# Editing a nanobody against a response regulator

Our target was a two-component system response regulator from the Bacteroidota/Chlorobiota group.

Target sequence: MPFRKKKVLIIEDEDSVRLVNARAVSFAGFEAITAQSAEEGLALALREPVRLILLDIMMPGKSGFEMLRELHASPATRDIPVVVLSALSSASDQETARLNGASAFLVKPVGVKELQAVLKKHLGASMESDASG

Starting nanobody, numbered sequentially along the chain: EVQLQESGGGLVQAGGSLRLSCAASGRTSRIAVTGWFRQAPGKEREFVAEISSSGGSTYYADSVKGRFTISRDNAKNTVYLQMNSLKPEDTAVYYCAAETYGYGDKVYWGQGTQVTVSS

Backbone model:
Amino acid sequence: MPFRKKKVLIIEDEDSVRLVNARAVSFAGFEAITAQSAEEGLALALREPVRLILLDIMMPGKSGFEMLRELHASPATRDIPVVVLSALSSASDQETARLNGASAFLVKPVGVKELQAVLKKHLGASMESDASG
Amino acid sequence: EVQLQESGGGLVQAGGSLRLSCAASGRTSRIAVTGWFRQAPGKEREFVAEISSSGGSTYYADSVKGRFTISRDNAKNTVYLQMNSLKPEDTAVYYCAAETYGYGDKVYWGQGTQVTVSS
């Protein structure tokens, strides 16, 4: 029997997109927790055992790249994979996300199957390793 | 590439206490959560407790809540299970397990340590 279901934090200010992403996370076999802002998202990432972050880079207020830098700077959150979601598709924006610690970059609109594939790639869920002899 | 070594098991009278240790080595910075599982004779392996790599989140099975405490010392890469008010039904092989961040669904297991609680 594995550990508790892995928590995926969704940081997205738009209600309809946040709900769709939360449902996709749940169908992939993970627990969705949500934040409407970067500030709320950072607080949750520090308080909850978050295993992956879906970050909408285009939120009002604090820039998503600034959020990436903050997550990377703190030992408590540095190792959490961050998948950036963005309407921006330029190579420059994708490279900036990568340099600031993003584990993947997905251009919106993101299909449910594409999102689930990225989640399973980074978190797994289909096989357990057993080192007992 | 994470190795786990349990220690601290043994024989103890009902009502007594033991502290189990799980020392991690290898790529320990990748560990997201560490926990304890146990398997009693003739039974399925069951969850006991888990702790996040930061130590800020703990979770316990109902059967041990209030009696067992999981904790960690990050400087030593070691997770502890303090077991108080032990009962004969706590008799089992206790396994340490760790799950890593990122690519794949990797769970690493120790060899197990026997805990026997006599009445």

All structures here were computed, and every verdict on binding is a prediction drawn from a modelled interface, not a measurement.

## 1. E50N

We began with E50N in the binder's CDR2, and the predicted effect on binding was strongly unfavorable. E50 had rested against the target's F3 and R4 and hydrogen-bonded to the backbone of R4. With asparagine, the binder could not be placed reliably. A shorter, neutral side chain may have fallen short of that backbone. The starting sequence remained the working design.

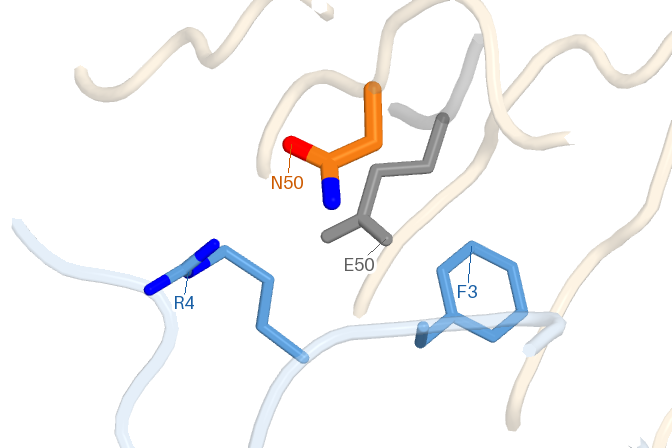
E50N near the target's F3 and R4, with the old side chain in gray, the new one in orange and target residues in blue. Here and below, any dashes link polar atoms that lie close in one sampled model; the discussion ignores those that don't recur across predictions.

## 2. E50W

With E50W on the binder, predicted affinity fell far below that of the working design. Again, no trustworthy complex emerged. Tryptophan offered plenty of surface for the target's F3, but no carboxylate. Taking the two replacements together, we could infer that glutamate's reach and polar tip mattered here.

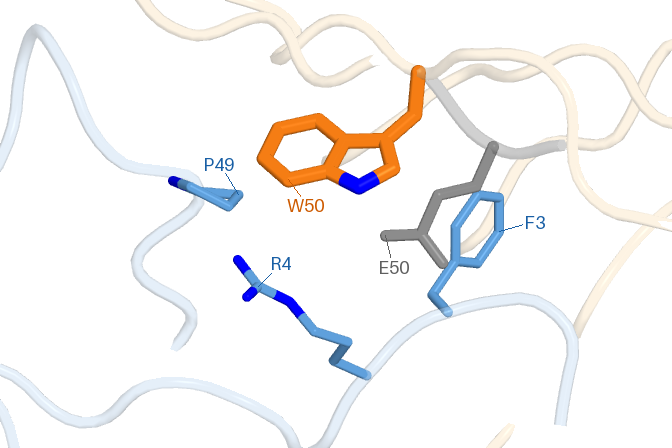
E50W beside the target's F3, R4 and P49.

## 3. A97W

Basically, A97W pushed predicted binding sharply downward. The binder's A97, at the base of CDR3, had laid its methyl group against the target's F3. The variant had no dependable binding mode, perhaps because the large indole claimed the space that the target's ring needed.

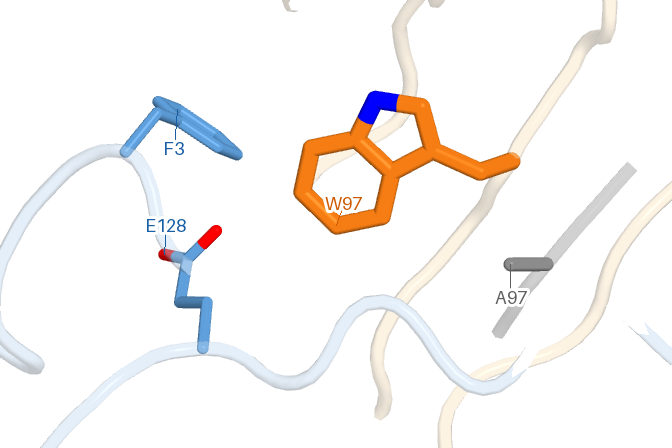
A97W with the target's F3 and E128.

## 4. V33Y

Next, the binder was altered by V33Y, and its predicted grip was greatly loosened. V33, in CDR1, was another neighbor of the target's F3. Pairing aromatic rings can be productive, but tyrosine left the binder's position uncertain. This spot probably had too little room for it.

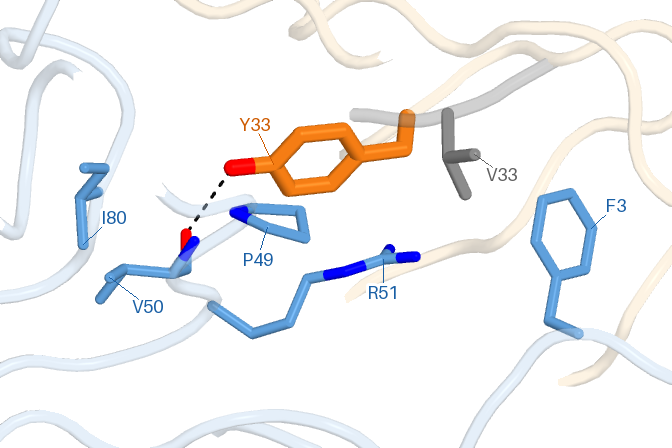
V33Y among the target's F3, P49, V50, R51 and I80.

## 5. D105A

When D105A was introduced into the working design, predicted binding improved. D105, in CDR3, had formed a salt bridge with the target's K6. Alanine gave that up, but its backbone hydrogen-bonded to the backbone of the target's S126, and the binder's Y101 gained contact with the target's R51.

Why might losing a salt bridge help? A charged group pays a price for shedding water, and a small neutral residue may also have let the loop settle better. We carried D105A forward.

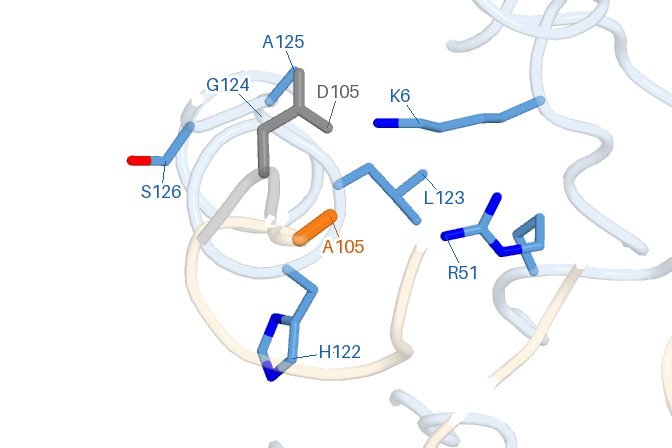
D105A with the target's K6, R51 and the stretch from H122 to S126.

## 6. Y59R

Y59R was evaluated next, and the prediction was strongly unfavorable. Y59, in CDR2, had lain against the target's R4, and with arginine in its place no convincing complex formed. Trading an aromatic face for a positive charge beside another arginine may have been costly, at least with the rest of the binder as it then stood.

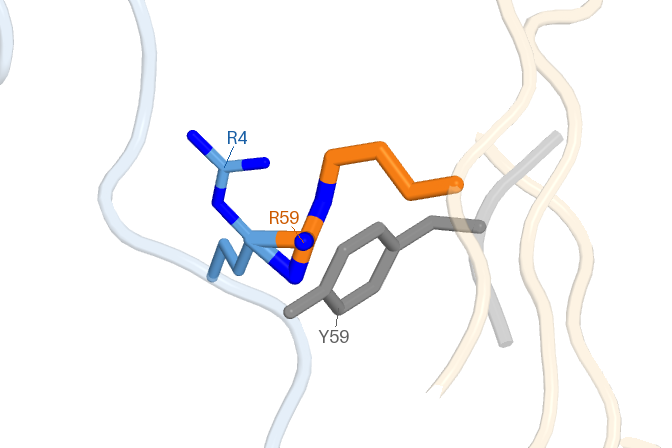
Y59R next to the target's R4.

## 7. A105Y

For the A105Y variant, predicted affinity dropped far below that of the working design. Alanine had made its link to the target's S126 through the backbone, which tyrosine could in principle also do. Yet the model found no reliable arrangement, suggesting that a bulky side chain kept this part of CDR3 from approaching closely.

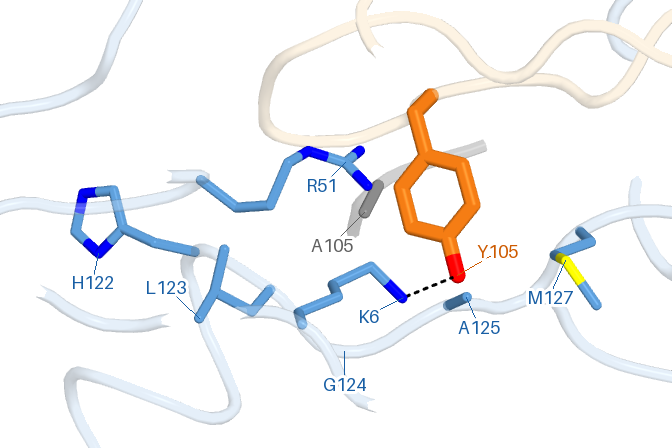
A105Y near the target's K6, R51, H122 to A125 and M127.

## 8. V33R/Y101R/Y103P

Together, V33R/Y101R/Y103P drove predicted binding steeply downward. The binder's V33 had touched the target's F3. In CDR3, Y101 had spread across the target's R51, D79, I80 and P81, while Y103 had leaned on the target's K121.

No credible complex remained. The edits removed aromatic surface, added positive charge near the target's R51 and constrained the loop with proline, and this step could not separate those effects.

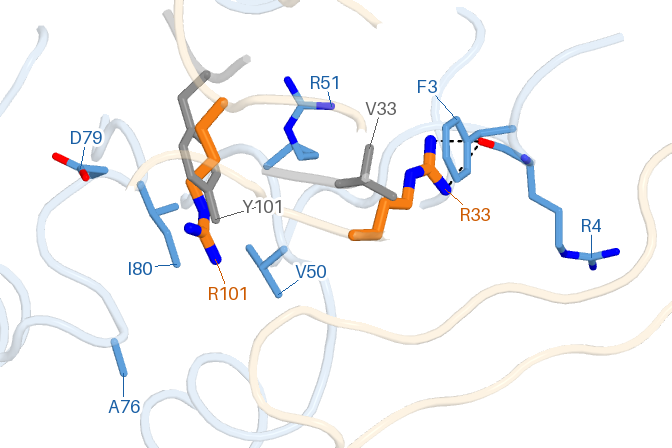
Y101R and V33R with the target's F3, R4, V50, R51, A76, D79 and I80.

## 9. V33M/G104R/V107H

The binder was then altered by V33M/G104R/V107H, and its modelled hold became much looser. V33 had sat against the target's F3. In CDR3, G104 had only brushed the target's K121 and S126, and V107 had grazed the target's F3, M127 and E128.

All the replacements were larger, and the variant could not be positioned with confidence. Crowding or the loss of glycine's flexibility was plausible, but we could not blame any single edit.

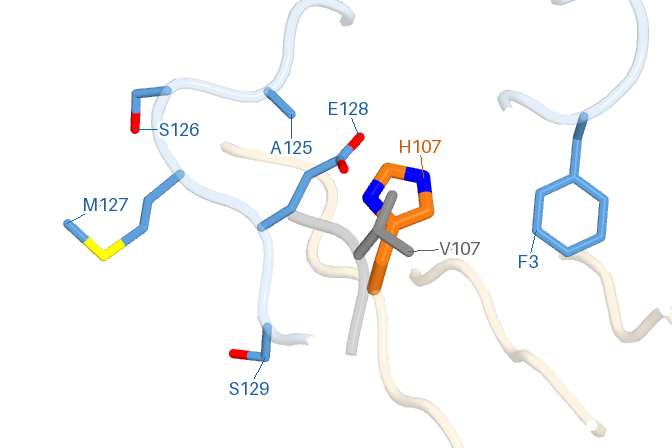
V107H beside the target's F3 and the stretch from A125 to S129.

## 10. E99R

When E99R went into the working design, predicted binding was severely weakened. E99, in CDR3, had packed against the target's F3 and formed salt bridges with the target's K6 and R51. Reversing its charge left no dependable complex. The likely reason was electrostatic: a positive side chain now faced the basic residues that glutamate had paired with.

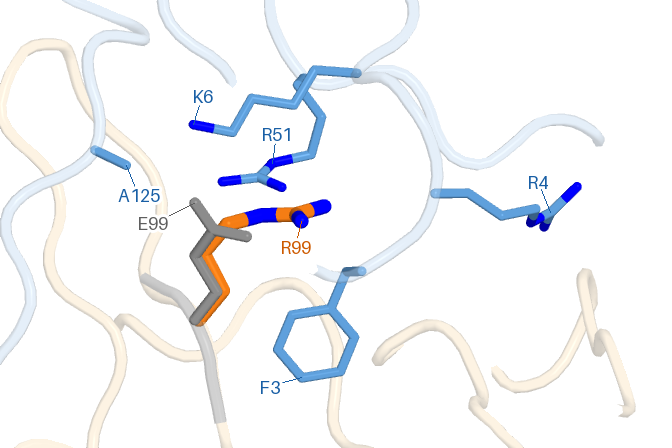
E99R, laid onto the earlier design's pose, with the target's F3, R4, K6, R51 and A125.

## 11. V33R

V33R was then evaluated on its own, and the predicted effect was strongly unfavorable. Valine's compact contact with the target's F3 gave way to an unresolved binding mode. Arginine was probably too long, and poorly matched in charge to the basic surroundings. This edit alone could therefore account for a loss like that in step 8, though that did not clear its companions there.

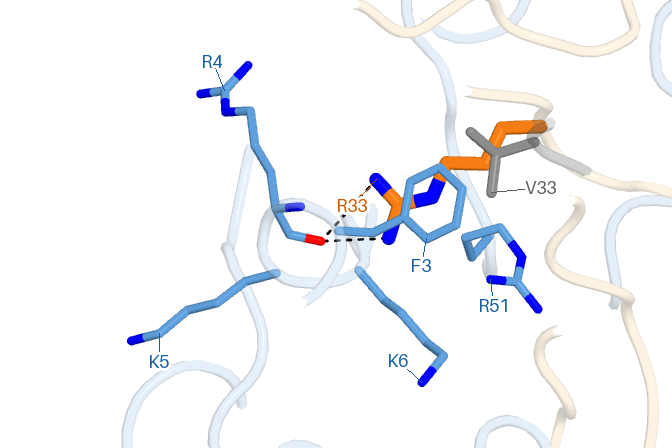
V33R with the target's F3, R4, K5, K6 and R51.

## 12. S54V/S57K/A105S

With S54V/S57K/A105S on the binder, predicted affinity rose above that of the working design. In CDR2, S54 had merely skimmed the target's A45, E48 and A76, whereas valine packed against the target's R47. K57 kept serine's contact with the target's P49. In CDR3, S105 lost the backbone bond to the target's S126 and made only light contacts, including with the target's K6 and R51.

Added nonpolar surface in CDR2 may have helped, but no edit could be credited individually. All three entered the working design.

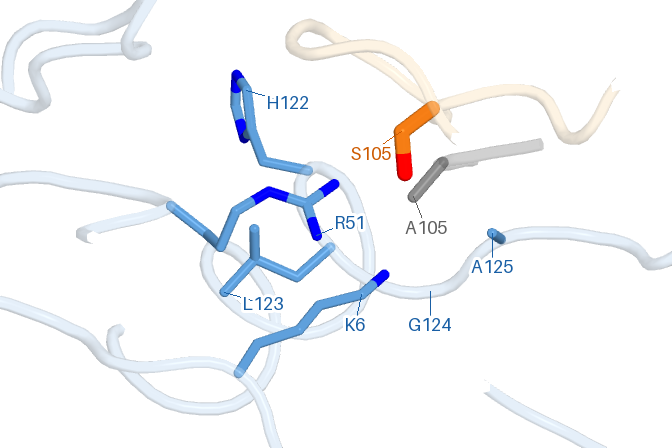
A105S near the target's K6, R51 and H122 to A125.

## 13. T100V

Basically, T100V nudged the binder's chemistry, and predicted binding went up. Both threonine and valine at this CDR3 position hydrogen-bonded through their backbone to the target's R51, so the local contact did not explain the gain. Elsewhere, the binder's S105 acquired a hydrogen bond to the target's R51, and its V107 closed onto the target's F3. Swapping a hydroxyl for a methyl may have subtly reshaped the loop. We kept T100V.

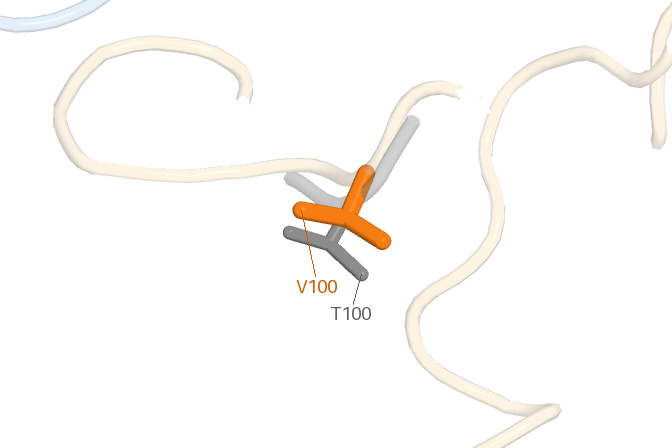
T100V, with no target residue close enough to be drawn.

## 14. R30Y/V54A/G55D

Next came R30Y/V54A/G55D, and the binder's predicted grip slackened greatly. R30, in CDR1, had been at the fringe of the target's D79. In CDR2, V54 by now rested on the target's L46 and R47, with G55 just reaching the same R47.

The variant gave no reliable complex. Alanine offered less packing surface, and aspartate replaced a flexible glycine with a charge near the target's E48. Either could have hurt, as could the CDR1 edit.

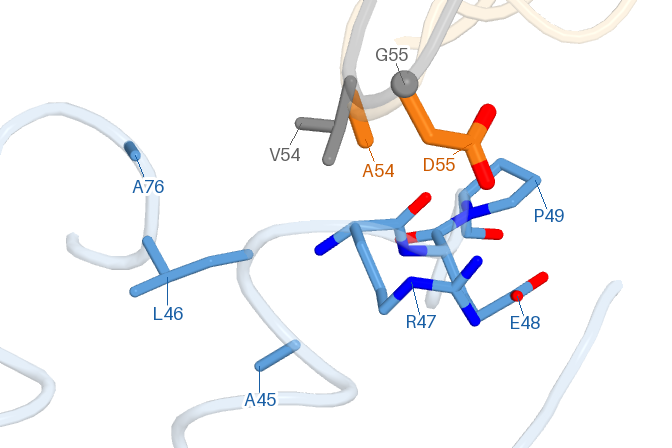
V54A and G55D, laid onto the earlier design's pose, with the target's A45 to P49 and A76.

## 15. V33L

When V33L was introduced, predicted binding weakened. Leucine still packed against the target's F3, and the binder's Y59 even gained a hydrogen bond to the target's R4, so the contacts did not explain the decline. The loss was milder than with tyrosine or arginine, consistent with a site that preferred a compact nonpolar residue. Valine stayed.

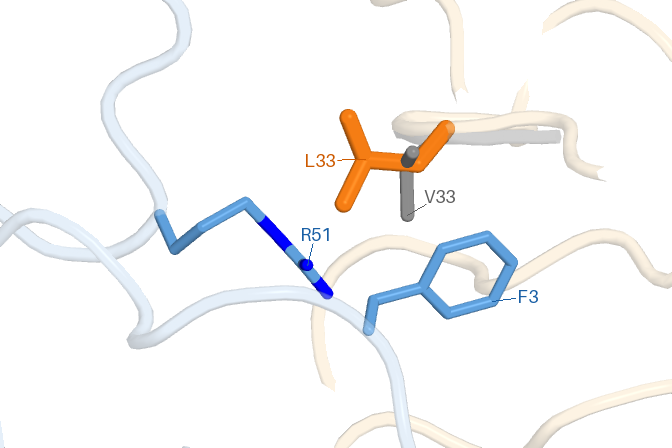
V33L beside the target's F3 and R51.

## 16. G55L

G55L was evaluated, and the computed verdict was strongly unfavorable. Where glycine had hardly reached the target's R47, leucine packed against the target's L46, E48 and P49. But look at its neighbors: the binder's S52 lost the target's P49, and V54 shifted from the target's L46 and R47 to A76. The new side chain seemed to buy its contacts by displacing the rest of CDR2.

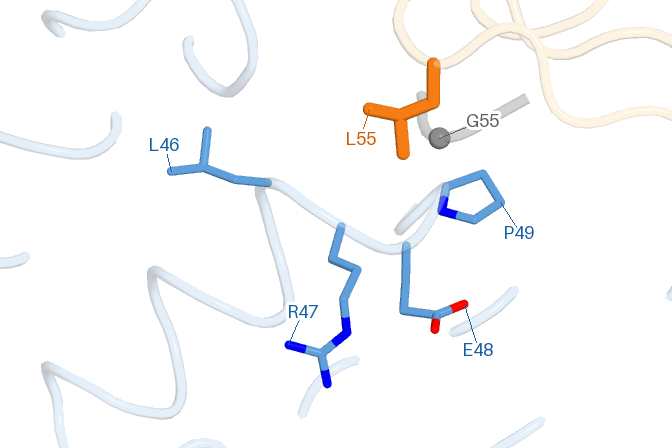
G55L against the target's L46, R47, E48 and P49.

## 17. R30A/V33L/Y59R

For R30A/V33L/Y59R, predicted affinity roughly matched that of the working design. A30, like arginine before it, only grazed the target's D79. L33 touched the target's R4 as well as F3. R59 retained contact with the target's R4 and hydrogen-bonded to the backbone of the target's P2. Meanwhile, the binder's K57 lost a salt bridge it had been making with the target's E48.

Remember that V33L and Y59R had each been unfavorable alone, Y59R in an earlier background. Their effects evidently depended on context, although we could not tell what compensated. The working design stayed unchanged.

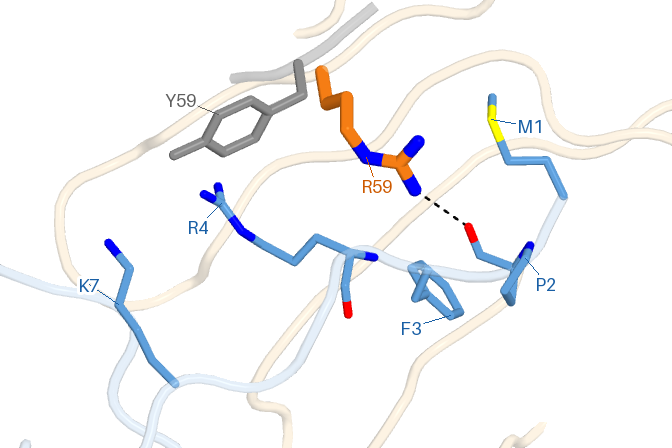
Y59R with the target's M1, P2, F3, R4 and K7.

## 18. Y101F

Basically, Y101F pushed predicted binding downward. Phenylalanine kept tyrosine's packing against the target's R51, D79 and I80, so no lost contact accounted for the result. The hydroxyl may simply have suited this partly charged patch better. We retained tyrosine.

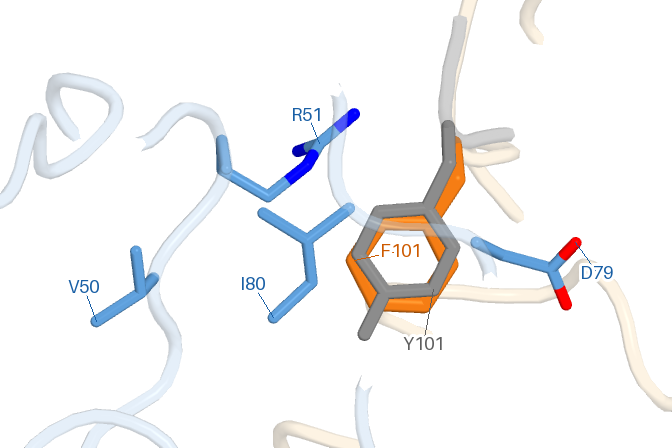
Y101F with the target's V50, R51, D79 and I80.

## The final design

The best design overall came from step 13 and carried S54V/S57K/T100V/D105S. It was predicted to bind far better than the start, with a confidently modelled interface.

Final sequence: EVQLQESGGGLVQAGGSLRLSCAASGRTSRIAVTGWFRQAPGKEREFVAEISSVGGKTYYADSVKGRFTISRDNAKNTVYLQMNSLKPEDTAVYYCAAEVYGYGSKVYWGQGTQVTVSS

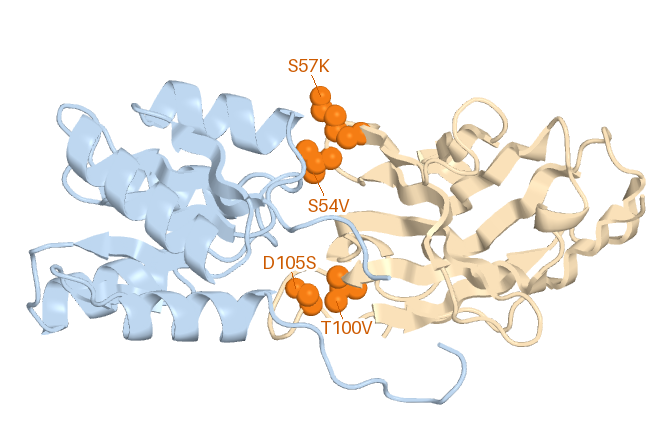
The whole final complex, with the target in pale blue, the binder in pale orange and side chains that differ from the start as orange spheres.

So what did this target want? The predictions favored a snug seat for its F3, lined by the binder's V33, F37, A97 and V107, with a compact nonpolar side chain at 33 and a small one at 97. They favored glutamates alongside: the binder's E50 for the backbone of the target's R4, and E99 for the target's K6 and R51.

In CDR3, the predictions favored valine at 100, tyrosine at 101 over the target's R51, D79 and I80, and a small neutral residue at 105, where the loop made backbone bonds to the target's C-terminal stretch. In CDR2, the favored combination put V54 on the target's L46 and R47 and K57 by the target's E48 and P49, with glycine kept at 55. The binder's Y59 lay against the target's R4, and arginine there was tolerated only in a changed background.

What the predictions told us to avoid was bulk at binder positions 33, 55, 97 and 105, positive charge at 33 or 99, and giving up the glutamate at 50.